# A nanobody against a RelE/ParE family toxin

The target is a RelE/ParE family toxin from a type II toxin-antitoxin system of Corallococcus, and the binder is a nanobody of 118 residues.

Target sequence: MSQSSARNRLVLPYRVHYAPPAWREVGRMSSEAFEALQQTLARLAERSKTHDSVAGPARHRVEGHDLELVYEKDPRASTLTLLAVTRLG

Starting binder sequence: QVQLVESGGGLVQAGGSLRLSCAASGFSISILPVAWFRRAPGKEREFVAAIEAGDGKTFYTDSVKGRFTISRDHAKNTVSLQMNSLRPEDTAVYYCATASVRSGRGYWGQGTRVTVSA

The site combines a strand of the target, around Val16, His17 and Tyr18, with two helical stretches, one bearing Pro20, Trp23, Arg24 and Gly27, the other Phe34, Glu35 and Gln38. In the starting complex, binder residues Pro33, Ala35, Phe37, Phe47 and Ala50 gather around the target's Trp23. The binder's CDR2 loop meets the strand, while CDR3 reaches both the strand and the second helical stretch.

All structures and binding outcomes described here are computed predictions, not measurements. Residues are numbered sequentially along each chain, without an antibody numbering scheme. Each round makes a mutation in the parent sequence, meaning the best design so far, and is judged against it.

## Around the target's Trp23, Glu35 and His17

In round 1, with Ala35→Gln, the binder is predicted to hold the target less firmly. The alanine, in CDR1, rests its methyl group against the target's Trp23. The variant cannot be placed reliably on the target, but a reasonable inference is that glutamine needs more room than the indole ring leaves.

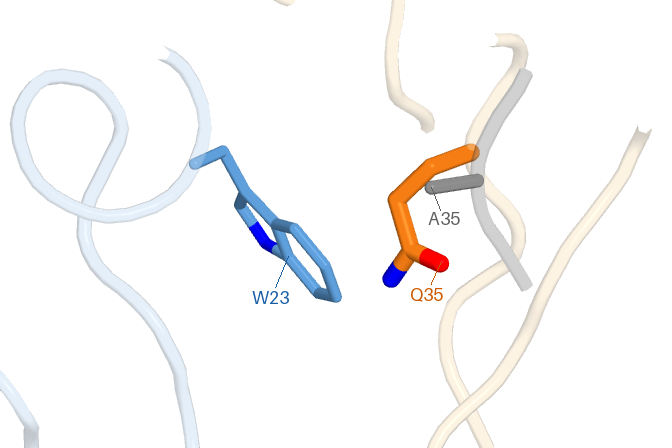
Ala35→Gln beside target Trp23, with the old side chain in gray, the new one in orange and the target in blue. Here and below, any dashes link polar atoms that lie close in one sampled model; the text counts only contacts that most of the models share.

Carrying Gly106→Ala in round 2, the binder is expected to bind like the parent sequence, which is kept. This CDR3 glycine makes a hydrogen bond from its backbone to the target's Glu35. Alanine could in principle do the same, although the variant's position is too uncertain to show whether it does.

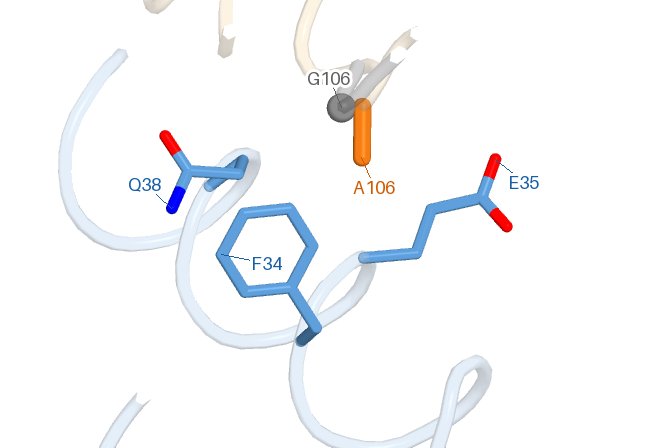
Gly106→Ala with target Phe34, Glu35 and Gln38.

For Gly106→Tyr in round 3, the predicted binding outlook is negative. No dependable arrangement of the complex emerges. Where the binder's main chain comes within hydrogen-bonding distance of the target's Glu35, a bulky aromatic ring may be hard to accommodate.

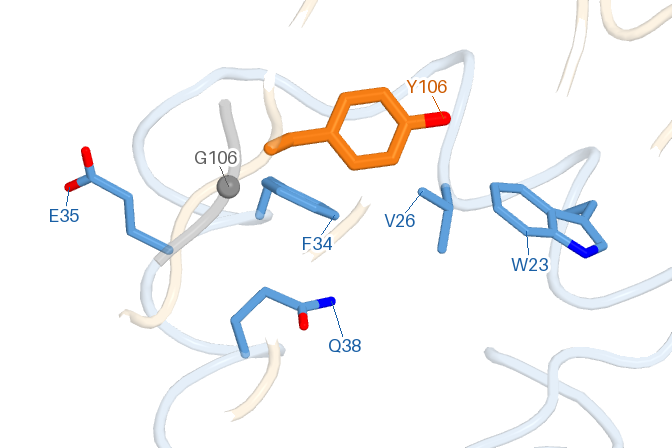
Gly106→Tyr with target Trp23, Val26, Phe34, Glu35 and Gln38.

With Glu52→Ile in round 4, the modelled hold on the target weakens. The glutamate, in CDR2, lies against the target's His17 and forms hydrogen bonds to that residue and to the backbone of Tyr18. The new contacts are unresolved, but an isoleucine side chain cannot form hydrogen bonds, which probably accounts for the loss.

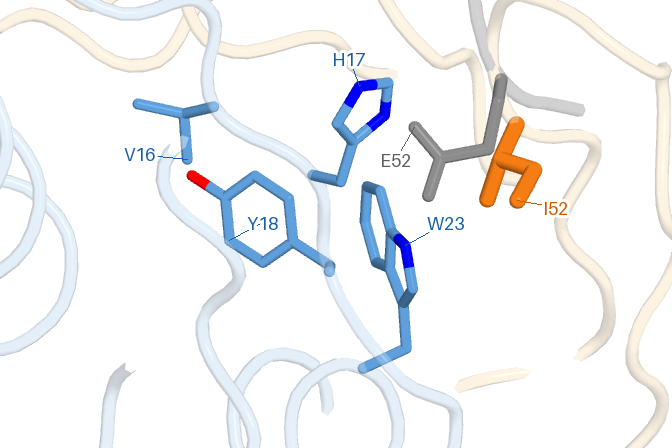
Glu52→Ile with target Val16, His17, Tyr18 and Trp23.

Carrying Ala53→Thr in round 5, the binder is predicted to bind much as the parent sequence does. Both residues only graze the target's His17, so the added hydroxyl and methyl groups seem to find little to do. The starting design remains the parent sequence.

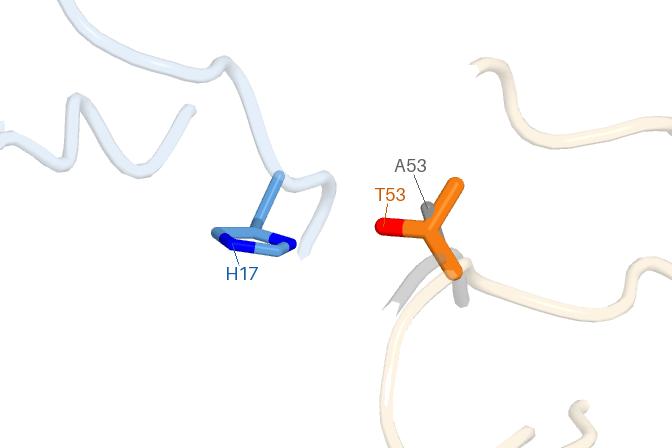
Ala53→Thr beside target His17.

## CDR3 and the Trp23 pocket

For Ser103→Arg in round 6, the computed binding outlook is positive, and the variant becomes the parent sequence. Neither residue keeps a lasting contact with the target from this CDR3 position, so the contacts do not explain the gain.

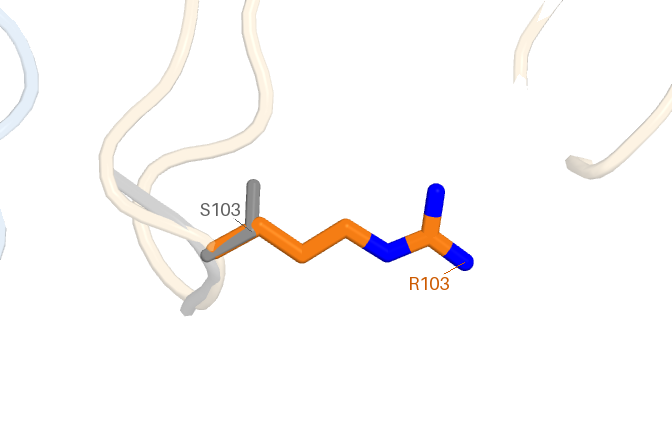
Ser103→Arg, with no target residue near enough to be drawn.

With Gly104→Asn in round 7, the binder is expected to grip the target less firmly. The glycine brushes the target's Glu35, Gln38 and Gln39, and the variant has no well-defined placement. A side chain here may crowd the helix, or the loop may depend on the backbone freedom of glycine.

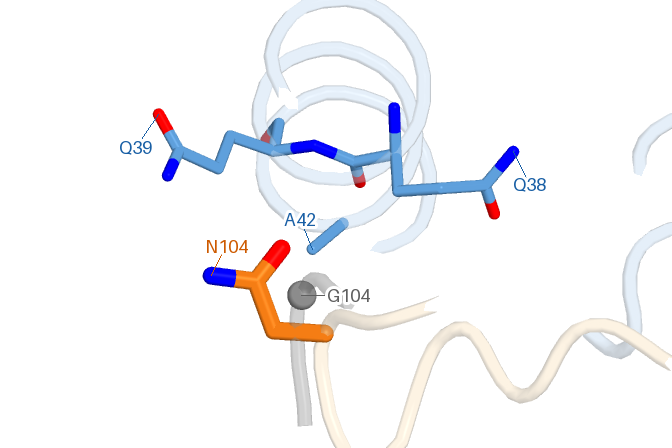
Gly104→Asn with target Gln38, Gln39 and Ala42.

Carrying Ala50→Gly in round 8, the binder is predicted to bind worse than the parent sequence. This CDR2 alanine lines the pocket that receives the target's Trp23. The resulting geometry is uncertain, but removing the methyl group plausibly leaves a gap beside the ring and loosens the binder's backbone.

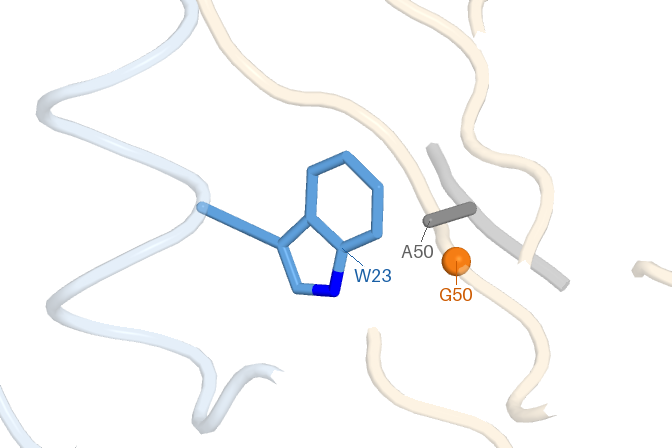
Ala50→Gly beside target Trp23.

For Ala35→Asp in round 9, the predicted outlook for binding is strongly negative. A carboxylate replaces the methyl group that touches the target's Trp23, and the complex no longer takes a reliable form. Burying a charge without a partner is costly because it must shed its water, and that cost probably adds to the crowding from a larger side chain.

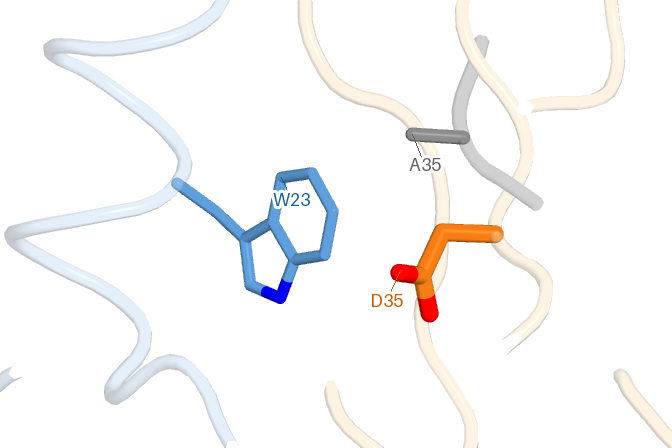
Ala35→Asp beside target Trp23.

Round 10 repeats Gly106→Ala, now in a binder containing Arg103, and the computed hold on the target is weaker. The fate of the backbone hydrogen bond to the target's Glu35 is again unclear, so the contacts do not account for the difference from round 2. Tolerance of a methyl group here may depend on the rest of the loop.

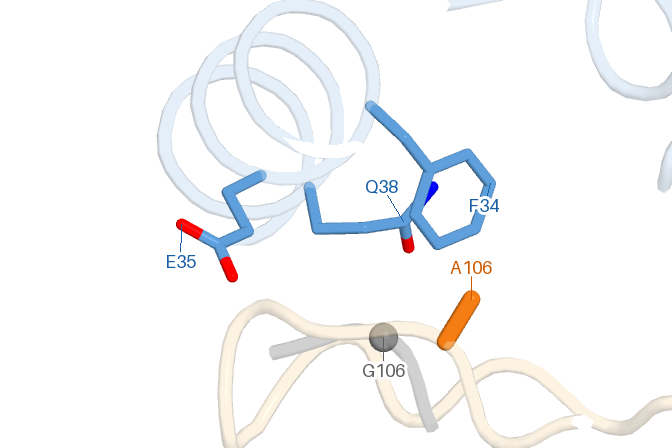
Gly106→Ala with target Phe34, Glu35 and Gln38.

Carrying Gly106→Gln in round 11, the binder is modelled as binding worse than the parent sequence. Glutamine offers an amide that could bond to the target's Glu35, as the glycine backbone does, but no trustworthy structure supports such a contact. Its bulk may outweigh any polar benefit.

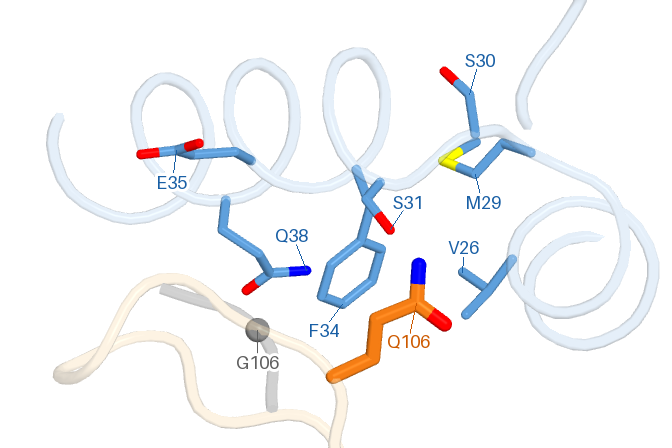
Gly106→Gln amid target residues including Val26, Phe34, Glu35 and Gln38.

For Gly106→Thr in round 12, the expected effect on binding is negative. The variant's fit against the target's Glu35 cannot be established. Threonine branches close to the main chain and restricts its angles. Since small, aromatic, long and branched replacements all fail to improve on glycine, the likely requirement is a close or flexible backbone approach to the helix.

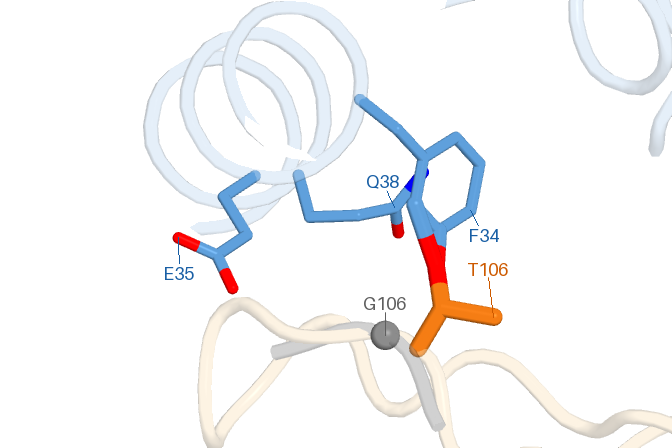
Gly106→Thr with target Phe34, Glu35 and Gln38.

## CDR2 and the first residues of CDR3

With Phe59→Leu in round 13, the binder is predicted to hold the target just as firmly. Leucine takes over the phenylalanine's contact with the target's Pro20, suggesting that a nonpolar surface suffices without an aromatic ring. The binder's Phe47 loses touch with target Arg24 at no evident net cost. The mutation is not carried forward.

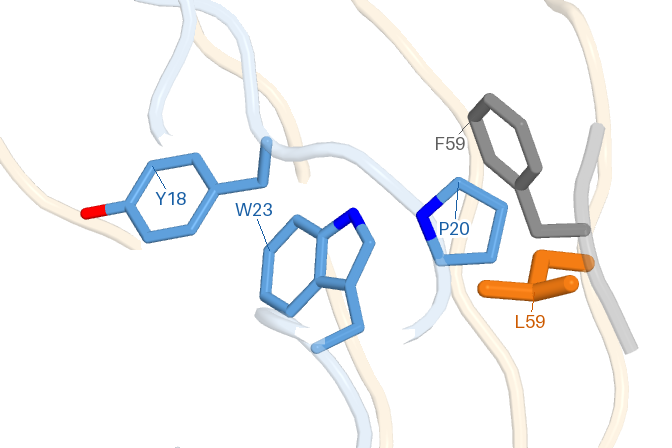
Phe59→Leu with target Tyr18, Pro20 and Trp23.

Carrying Ala99→Tyr in round 14, the binder is expected to bind less well than the parent sequence. There, the CDR3 alanine sits against the target's Phe34 and Gln38. The variant yields no convincing docked structure, perhaps because a phenol ring overfills a space suited to a methyl group.

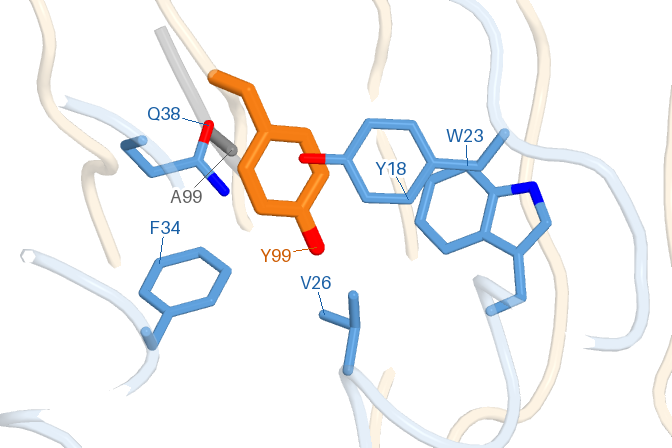
Ala99→Tyr with target Tyr18, Trp23, Val26, Phe34 and Gln38.

For Glu52→Leu in round 15, the computed binding outlook is strongly negative. Leucine cannot reproduce the glutamate's hydrogen bonds to the target's His17 and Tyr18 backbone, and its own contacts are undetermined. Together with the isoleucine result, this suggests that the target's strand needs a polar partner here.

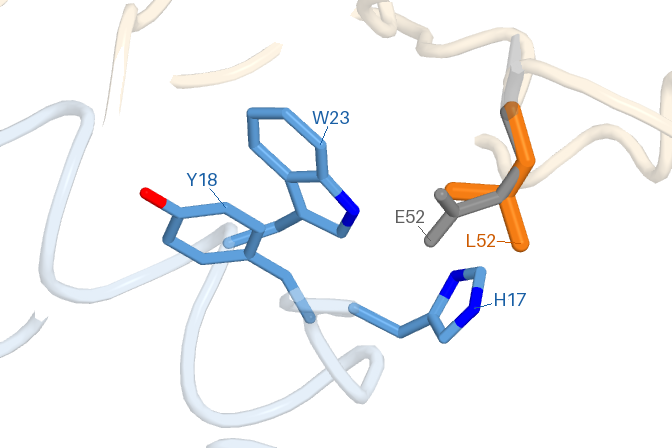
Glu52→Leu laid onto the earlier design's pose, with target His17, Tyr18 and Trp23.

With Val101→Ala in round 16, the binder is predicted to hold the target more firmly. The valine touches the target's Val16, Leu41 and Ala42, whereas the alanine keeps Val16 and Leu41 and gives up Ala42. The smaller residue may let CDR3 settle more comfortably between strand and helix, though the contacts alone do not show this. The mutation joins Ser103→Arg in the parent sequence.

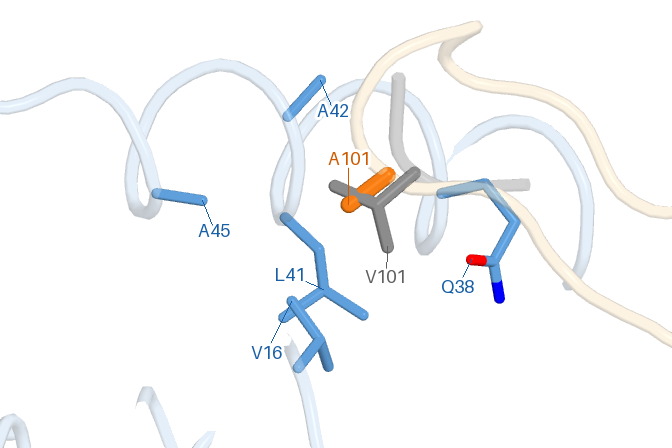
Val101→Ala with target Val16, Gln38, Leu41, Ala42 and Ala45.

## CDR1 and the neighbouring rim

Carrying Ile31→Asn in round 17, the binder is predicted to bind far better than the parent sequence, which it replaces. Neither residue at this CDR1 position has a persistent target contact, and the changes appear elsewhere. Binder Pro33 gains contact with target Tyr18, and binder Trp108 with target Val26, while binder Glu52 loses its hydrogen bond to target His17. The benefit is presumably indirect: a polar residue may suit this loop better and alter how the binder sits.

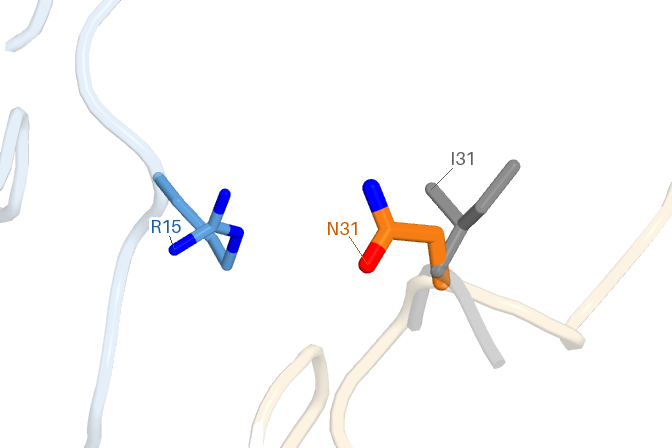
Ile31→Asn with target Arg15.

For Ala35→Val in round 18, the predicted binding outlook is strongly negative. Valine still touches the target's Trp23, but its surroundings rearrange. Binder Pro33 parts from target Tyr18 and binder Phe37 from target Trp23, and binder Arg45 loses a hydrogen bond to the backbone of target Gly27.

In exchange, the binder's Glu52 regains its bond to target His17, and its Phe59 and Trp108 reach target Trp23 and Ser31, respectively. These gains evidently do not compensate. Because nonpolar valine fares poorly, as do glutamine and aspartate, size is the likeliest shared cause.

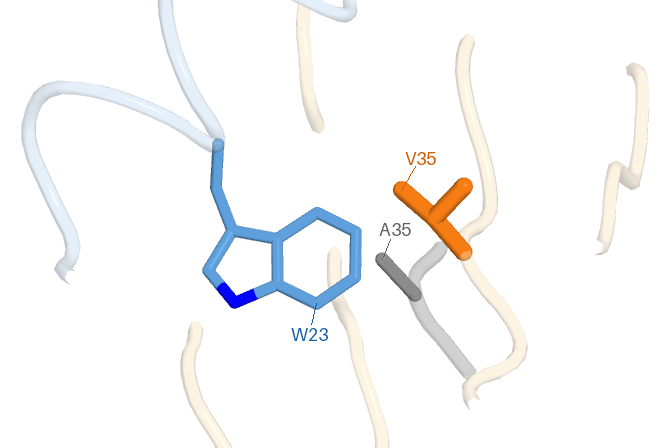
Ala35→Val beside target Trp23.

With Gly54→Tyr in round 19, the modelled hold on the target is about as firm as before. The CDR2 glycine has no stable partner, while the tyrosine lies against the target's Arg15. Aromatic rings often pair well with arginine, but this peripheral contact may be too exposed to add much. The parent sequence is kept.

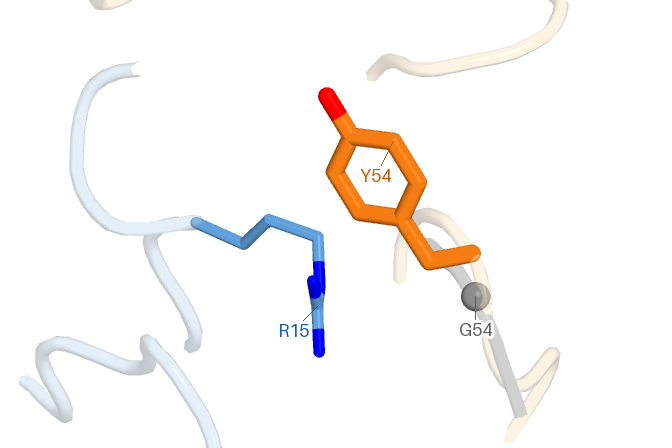
Gly54→Tyr beside target Arg15.

## The interface as a whole

The best design overall carries Ile31→Asn + Val101→Ala + Ser103→Arg. It is predicted to bind far better than the starting design, and its interface is modelled with confidence.

Final binder sequence: QVQLVESGGGLVQAGGSLRLSCAASGFSISNLPVAWFRRAPGKEREFVAAIEAGDGKTFYTDSVKGRFTISRDHAKNTVSLQMNSLRPEDTAVYYCATASARRGRGYWGQGTRVTVSA

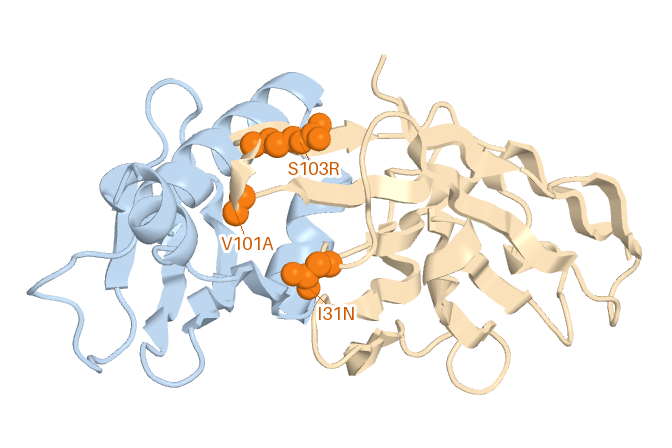
The whole final complex, with the target in pale blue, the binder in pale orange and the side chains that differ from the start as orange spheres.

The predictions favor a close-fitting nonpolar pocket for the target's Trp23, built from binder Pro33, Ala35, Phe37, Phe47 and Ala50. Alanine is preferred to every larger residue tried at position 35, and to glycine at position 50. Beside the pocket, either phenylalanine or leucine at binder position 59 covers the target's Pro20. Along the strand, the preference at binder position 52 is for a hydrogen-bonding side chain, with glutamate reaching the backbone of target Tyr18.

In CDR3, the predictions favor small residues at the points of close approach: Ala99 against target Gln38, Ala101 against target Val16, Gly104 beside the helix, and Gly106 bonded through its backbone to target Glu35. The final model also shows binder Arg105 in a salt bridge with that glutamate, binder Arg45 bonded to the backbone of target Gly27, and binder Trp108 against target Val26 and Phe34, although no mutation tests these positions. Away from direct contact, asparagine is preferred to isoleucine at binder position 31, and arginine to serine at 103.

The changes to avoid in the binder, on these predictions, are added bulk or charge at position 35, loss of the methyl group at 50, an aliphatic side chain at 52, and larger residues at 99, 101, 104 and 106.